The target is ribosomal RNA large subunit methyltransferase H.

Target sequence: MQNIDLICIGKMNAKYFAEGVAEYQKRLAAFAAFRIIELPEEKIEEKNASDAVVKKALDKEGKAILSNVRKGAAIVAMCIEGRQISSDELAQFLADRANSGAGDVAFVIGSSHGLSDEVKKAAALRFSMGRITMPHQLARLVLTEQIYRACTINAGMKYHK

Starting minibinder sequence: GREEAERAARRFRELRRKAERGEASPAELEEGARSAVQVYLYLRENEIEDEPLEKEAVDTLIFLDARLQ

This is the structural model for those sequences.
């Protein structure tokens, strides 16, 4: 069974997002060893939010992300400048990984300030869910549903019936 | 189902308007956000291409979530 990790900076504390994520996480258990790993967000006081302070925070978060990636896993970095890909393309990516014998995948969502350059450079795929900025908790819900849809496509299932 | 999603859309629109007037309680903001999530996921789950409704649900989620911080 493929390991699929969702590595997130910060906590999901909004119940309306958390309930949706939990439902799709439950459904994902049929297709993958799916887990969500929440890592601490570096605190940045707004009055101290220079580019250098933000970069330093992102670099620290990025090292924590990379230390939690399974050895040999493909990293999918969630960023607005990434490729917008279809559900079929995401499904194909997961299937190609599963068939390669090194099939583990880590989807990573950064803080409201994004992801470090180090994480982005390590990514096998930079994935965008649109050109608009989303709150990061909404992004987790959207991505969890997208992963589930991709798994159902690979299993030949009709998930909307 | 479809009927449930249609009811949820009417509900999030109602609660969005109430929030715009500054009259929504935290519970109403959460209910509106949950209703918008329900509509968004219904469209995804059923592969319904309704870009205006999808955008409206997402925009409403962002609006209501911002007020629940």
């Amino acid at each position: 069974m493929q390991n699929i990790d969702l590595i997130c900076i910060g906590k999901m504390n909004a119940k309306y997002f958390a309930e949706g994520v939990a439902e799709y996480q439950k459904r994902l258990a049929a297709f993958a060893a799916f887990r969500i790993i929440e890592l601490p967000e570096e605190k940045i006081e707004e009055k101290n939010a220079s580019d250098a302070v933000v970069k330093k925070a992102l670099d620290k978060e990025g090292k924590a992300i990379l230390s939690n990636v399974r050895k040999g896993a493909a990293i999918v970095a969630m960023c607005i400048e990434g490729r917008q890909i279809s559900s079929d393309e995401l499904a194909q990516f997961l299937a190609d990984r599963a068939n390669s014998g090194a099939g583990d995948v880590a989807f990573v969502i950064g803080s409201s300030h994004g992801l470090s350059d180090e994480v982005k450079k390590a990514a096998a795929l930079r994935f965008s869910m649109g050109r608009i900025t989303m709150p990061h908790q909404l992004a987790r819900l959207v991505l969890t549903e997208q992963i589930y849809r991709a798994c159902t496509i690979n299993a030949g299932m009709k998930y909307h019936k | 189902g479809r009927e449930e999603a249609e009811r949820a859309a009417r509900r999030f629109r109602e609660l969005r308007r109430k929030a715009e007037r500054g009259e929504a309680s935290p519970a109403e903001l959460e209910e509106g956000a949950r209703s918008a999530v329900q509509v968004y996921l219904y469209l995804r789950e059923n592969e319904i291409e309704d870009e205006p409704l999808e955008k409206e649900a997402v925009d409403t989620l962002i609006f209501l979530d911002a007020r629940l911080q």

All structures and binding effects here come from computation, not measurement.

What is D65P likely to do to binding? Likely diminish it. In the starting design, Asp65 on the binder's third helix hydrogen-bonds to target Tyr16 and rests against Tyr16 and Phe17. With proline there, the candidate has no reliable placement on the target. Proline cannot supply that side-chain hydrogen bond and tends to distort helices, either of which could explain the loss. The starting design remains the current lead.

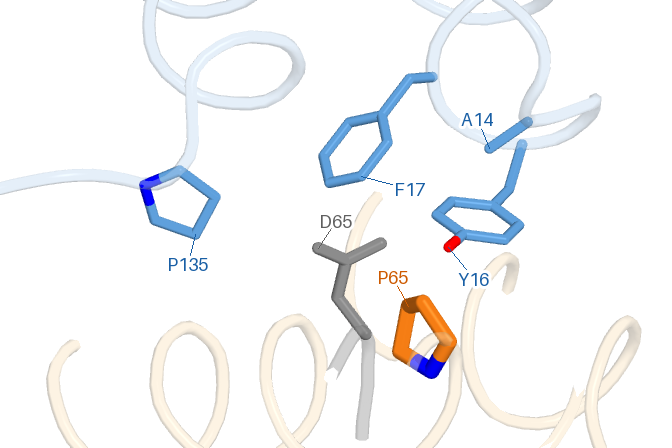
D65P, with the old side chain in gray, the new one in orange, and target Ala14, Tyr16, Phe17 and Pro135 in blue. Throughout, dashed lines are the polar contacts of just the one model drawn; the text goes by what most predictions agree on, which may be fewer bonds.

Would A33T/E45P help or hurt the interaction? It is predicted to hurt. On the binder's second helix, Ala33 touches target Tyr16, while Glu45 forms a salt bridge with target Arg27 and leans on Tyr159. The candidate's docking is uncertain. Proline removes the charge and threonine may crowd Tyr16, but their effects cannot be separated, and neither is kept.

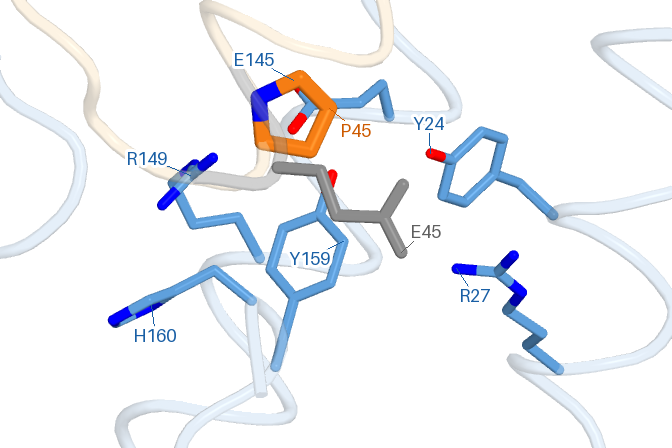
E45P overlaid on the earlier design's pose, near target Tyr24, Arg27 and Tyr159.

Does Y40M/L61F compromise binding? Yes, predicted binding is badly compromised. Binder Tyr40, on the second helix, lies against target Val142, and binder Leu61, on the third, meets target Phe17. Both replacements are hydrophobic, yet no dependable complex emerges. Shape may therefore matter as much as greasiness at one or both sites.

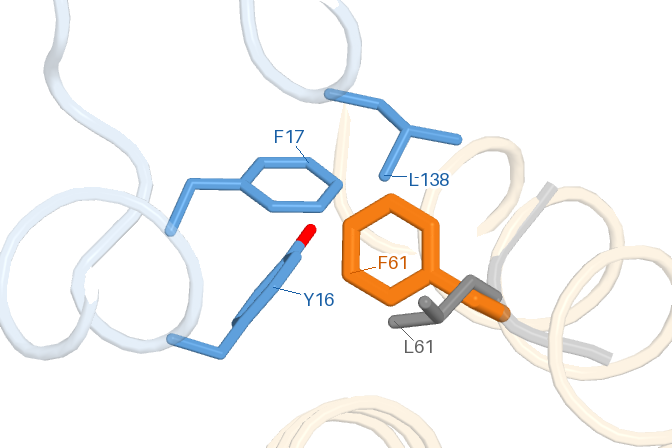
L61F overlaid on the earlier design's pose, near target Tyr16, Phe17 and Leu138.

Is it true that E47R would impair recognition of the target? No, recognition is expected to improve. Glu47, in the loop after the binder's second helix, forms a salt bridge with target Arg149. Arginine turns that pairing into two neighboring positive charges, but it also reaches the target's tail, touching His160 and Lys161 and hydrogen-bonding to the His160 backbone. Those gains may outweigh the repulsion. This candidate becomes the current lead.

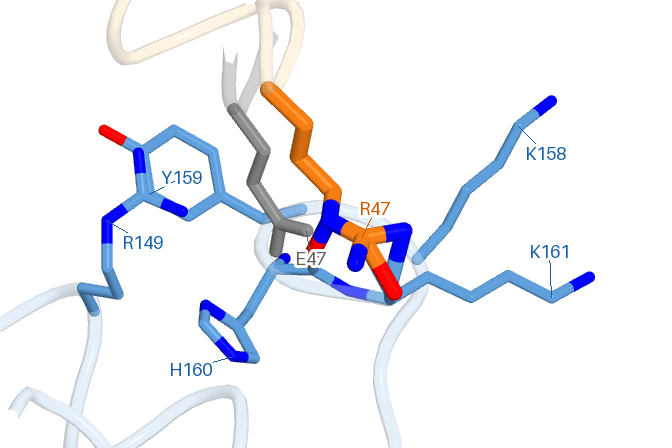
E47R with target Arg149, His160 and Lys161.

Does the Y40F/E45I candidate hold the target more tightly? Seemingly not; its modelled grip loosens. Binder residue 40 shifts from target Val142 to Leu141 and Glu145. In the current lead, binder Glu45 hydrogen-bonds to target Tyr24 and pairs with Arg27, whereas Ile45 only rests against target Glu23 and Arg27. Other contacts rearrange, and binder Arg44 loses its backbone hydrogen bond to target Arg149. The lost polar bonds are a plausible cause, though neither swap is isolated.

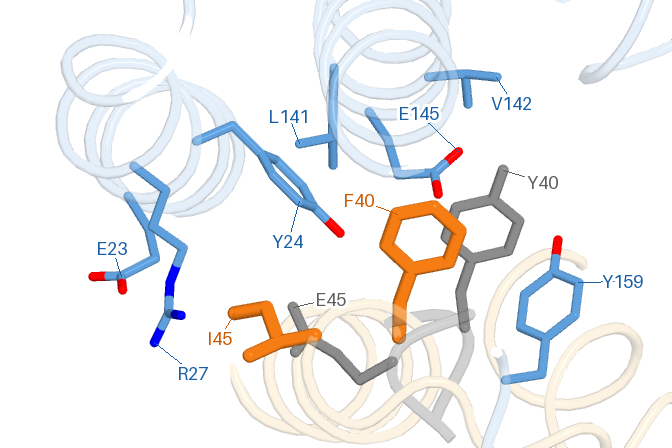
Y40F/E45I with target Glu23, Tyr24, Arg27, Leu141, Val142 and Glu145.

How is R34H/E45V likely to affect binding? It likely diminishes it sharply. Two salt bridges from the binder's second helix are removed together: Arg34 to target Glu19, and Glu45 to target Arg27. Histidine is shorter than arginine and mostly neutral, and valine can replace neither glutamate's charge nor its hydrogen bond to target Tyr24. The candidate finds no clear seat on the target.

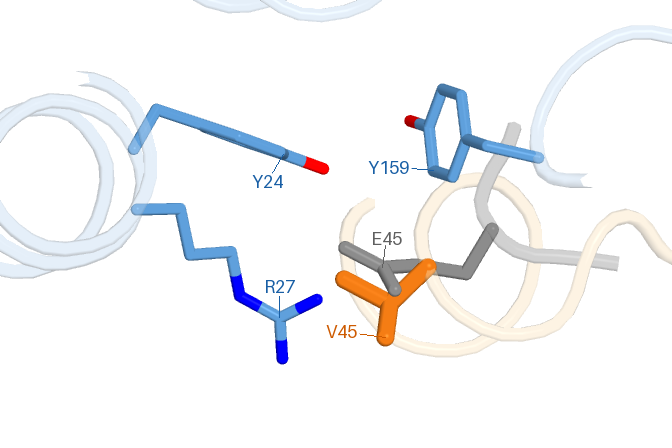
E45V with target Tyr24, Arg27 and Tyr159.

Would L41I/L68R help or hurt? It is predicted to hurt a great deal. Leu41 on the binder's second helix contacts target Tyr24, and Leu68 near the end of the third contacts target Tyr16. The swaps alter the branching of the first and put a charge in place of the second. Either might spoil packing against an aromatic ring, but the resulting complex is too uncertain to show how.

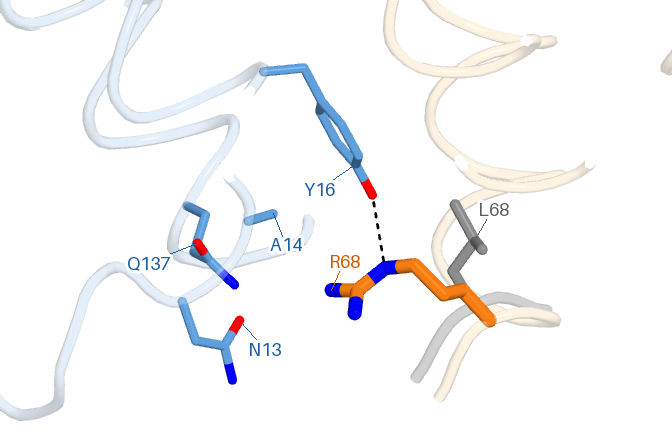
L68R with target Asn13, Ala14, Tyr16 and Gln137.

Does L41I alone compromise binding? Yes, computed binding weakens. Binder Ile41 still meets target Tyr24, but binder Glu45 loses its hydrogen bond to that residue. Elsewhere on the binder, Val37 leaves target Phe17, Tyr40 moves from target Val142 to Leu141, and Ile62 gains target Leu138. Isoleucine branches closer to the backbone than leucine and may reseat the helix in a way that suits Glu45 poorly. The current lead still carries only E47R.

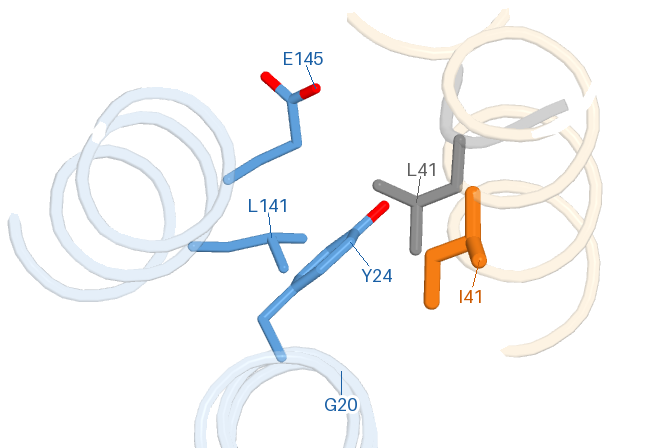
L41I with target Gly20, Tyr24, Leu141 and Glu145.

Is it true that E45V alone would impair recognition? True; predicted recognition is severely impaired. Binder Glu45 provides a hydrogen bond to target Tyr24, a salt bridge to Arg27 and contact with Tyr159. With short, nonpolar valine, the candidate cannot be placed with confidence. This suggests that the polar contacts matter, and that E45V could account for the R34H/E45V result by itself.

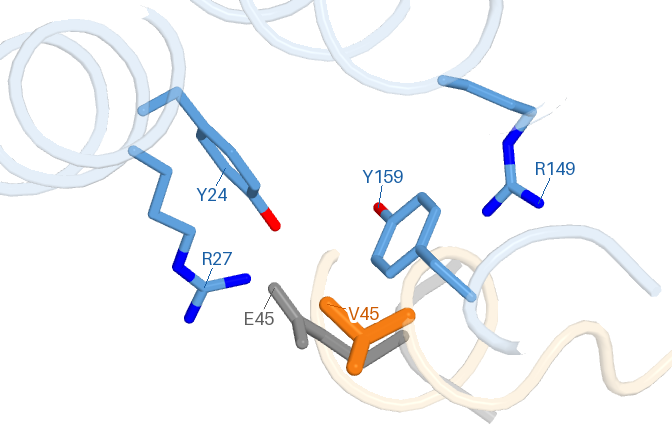
E45V overlaid on the earlier design's pose, near target Tyr24, Arg27 and Tyr159.

Does the A33L/R44E candidate hold on more tightly? Seemingly not; its predicted grip is far looser. On the binder's second helix, small Ala33 sits against target Tyr16, and Arg44 forms a salt bridge with target Glu145. No trustworthy arrangement is found after the swaps. Leucine may be too bulky, and Glu44 would face another negative charge, but the blame cannot be divided.

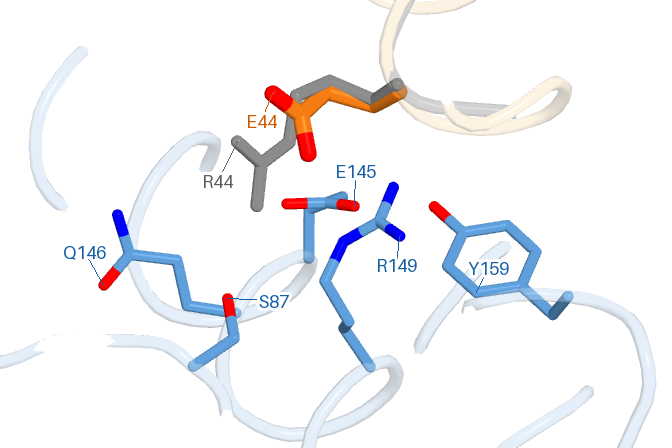
R44E overlaid on the earlier design's pose, near target Glu145, Gln146 and Arg149.

What is L41I/E45T likely to do to binding? Likely enhance it greatly. Where binder Leu41 touches only target Tyr24, Ile41 fits against Gly20, Glu23 and Tyr24, and its backbone hydrogen-bonds to Tyr24. Binder Thr45 gives up target Arg27 and Tyr159 but keeps a hydrogen bond to Tyr24. Binder Val37, Tyr40 and Ile62 shift as they do with L41I alone, and Arg47 stops resting on target His160.

Since L41I alone is unfavorable, its value depends on its neighbor a helical turn away. Short, polar threonine may let the helix settle closer while still satisfying Tyr24. Both swaps join E47R in the current lead.

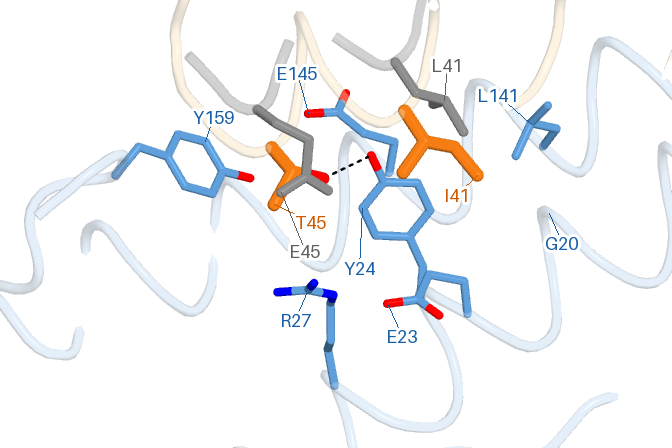
L41I/E45T with target Gly20, Glu23, Tyr24 and Arg27.

Would I62M help or hurt the interaction? Neither, really, according to the prediction. Ile62 on the binder's third helix touches target Leu138. Longer, flexible methionine keeps that contact and also reaches target Pro135. The extra contact brings no clear benefit, so Ile62 stays.

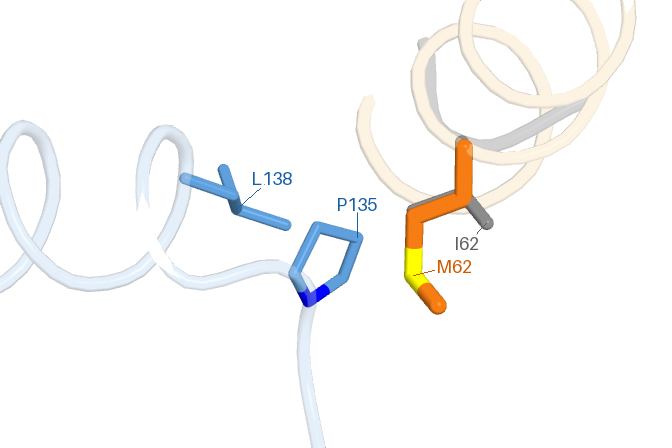
I62M with target Pro135 and Leu138.

Does D65H compromise binding? No, predicted binding is intact and about the same. Like Asp65, binder His65 hydrogen-bonds to target Tyr16 and lies against Tyr16 and Phe17. It adds target Pro135, while binder Leu61 loses touch with Tyr16. Taken with D65P, this suggests that a hydrogen bond and an undisturbed helix matter more here than negative charge. The current lead keeps Asp65.

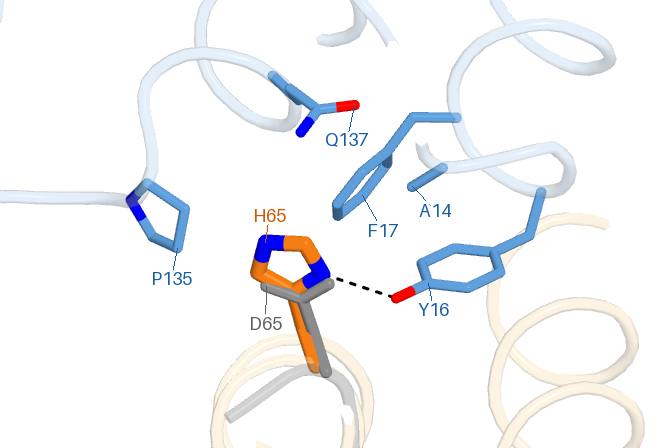
D65H with target Tyr16, Phe17 and Pro135.

Is it true that K18R would impair recognition? No, recognition is expected to stay steady. Residue 18 is on the binder's first helix and makes no lasting target contact as either lysine or arginine. The swap also preserves the positive charge, so there is little for the target to sense. It is not carried forward.

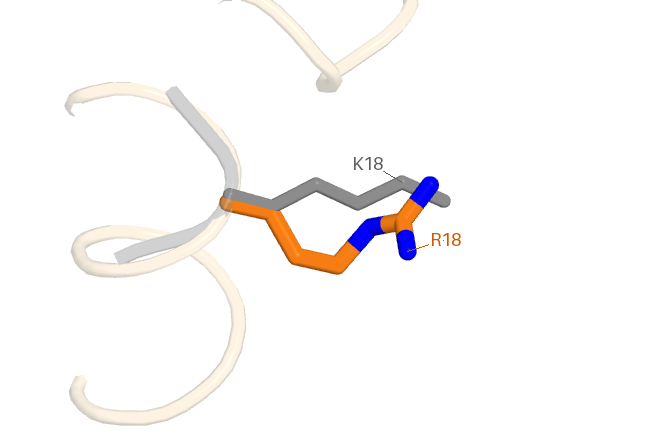
K18R, with no target residue close enough to be drawn.

Does the L68Q candidate hold the target more tightly? Seemingly not; its modelled grip loosens greatly. Binder Leu68 presses against target Tyr16, whereas Gln68 only grazes it. Glutamine is similar in size but ends in a polar amide, so the likely cost is lost hydrophobic cover for the ring. The swap is dropped.

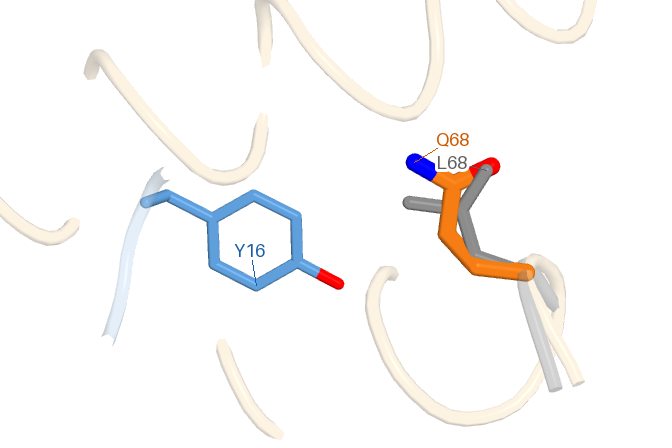
L68Q with target Tyr16.

What is Y42F/T45V likely to do to binding? Likely diminish it substantially. Residue 42 on the binder's second helix has no persistent target contact before or after. Binder Val45 touches target Tyr24 and Arg27, but it has a methyl where threonine has a hydroxyl, so the hydrogen bond to Tyr24 disappears. That is the likelier cause, although Y42F could affect the binder's own fold.

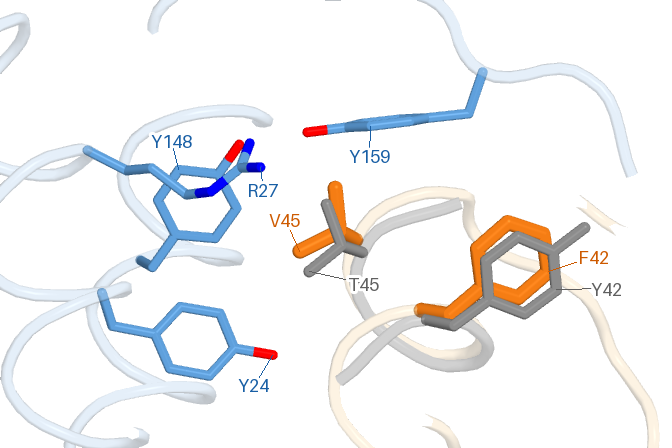
Y42F/T45V with target Tyr24, Arg27, Tyr148 and Tyr159.

Would Y40F/T45V help or hurt? It is predicted to hurt badly. Binder Phe40 keeps the contact that Tyr40 makes with target Leu141, while Val45 again trades the hydrogen bond for simple packing against target Tyr24 and Arg27. T45V is never tested alone, but two large losses with different partner swaps point toward the threonine hydroxyl. The current lead is unchanged.

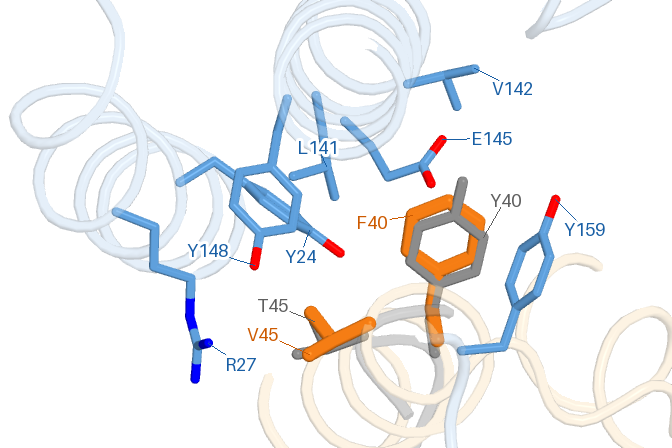
Y40F/T45V with target Tyr24, Arg27 and Leu141.

The best design overall is L41I/E45T/E47R, which has a confidently modelled interface and is predicted to bind far better than the starting design.

Final sequence: GREEAERAARRFRELRRKAERGEASPAELEEGARSAVQVYIYLRTNRIEDEPLEKEAVDTLIFLDARLQ

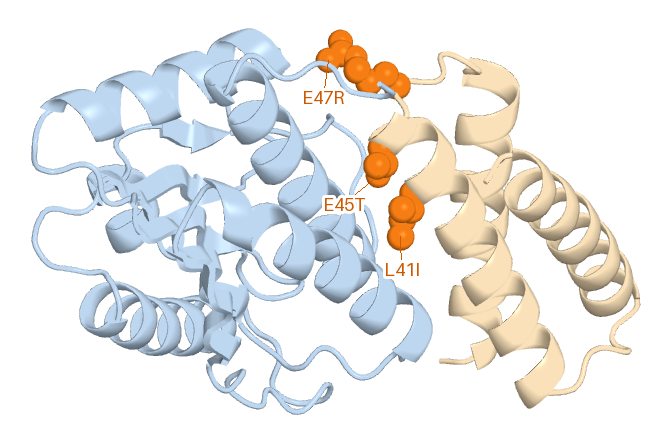
The whole final complex, with the target in pale blue, the binder in pale orange, and side chains that differ from the start as orange spheres.

The predictions favor a binder whose second and third helices engage two target tyrosines. Target Tyr16 is surrounded by binder Glu30, Ala33, Val37, Leu61, Asp65 and Leu68. Position 68 favors hydrophobic leucine, and position 65 accepts either aspartate or histidine as a hydrogen-bonding partner. Target Tyr24 is best served by binder Ile41 and Thr45 together, combining close nonpolar packing with a short hydrogen-bonding side chain.

Nearby, binder Val37 and Tyr40 cover target Leu141, and either isoleucine or methionine at binder position 62 suits target Leu138. Binder Arg34 and Arg44 pair with target Glu19 and Glu145 and appear worth keeping, although neither is changed alone. Arginine is favored over glutamate at binder position 47, but its contacts with the target's tail do not persist in the final design, leaving its role there unexplained.

The predictions argue against proline in the contacting helices, a nonpolar side chain at binder position 45, a polar or charged one at 68, and Ile41 while Glu45 remains. They also caution against discarding a swap after one setting, since L41I lowers predicted binding alone yet belongs to the best design.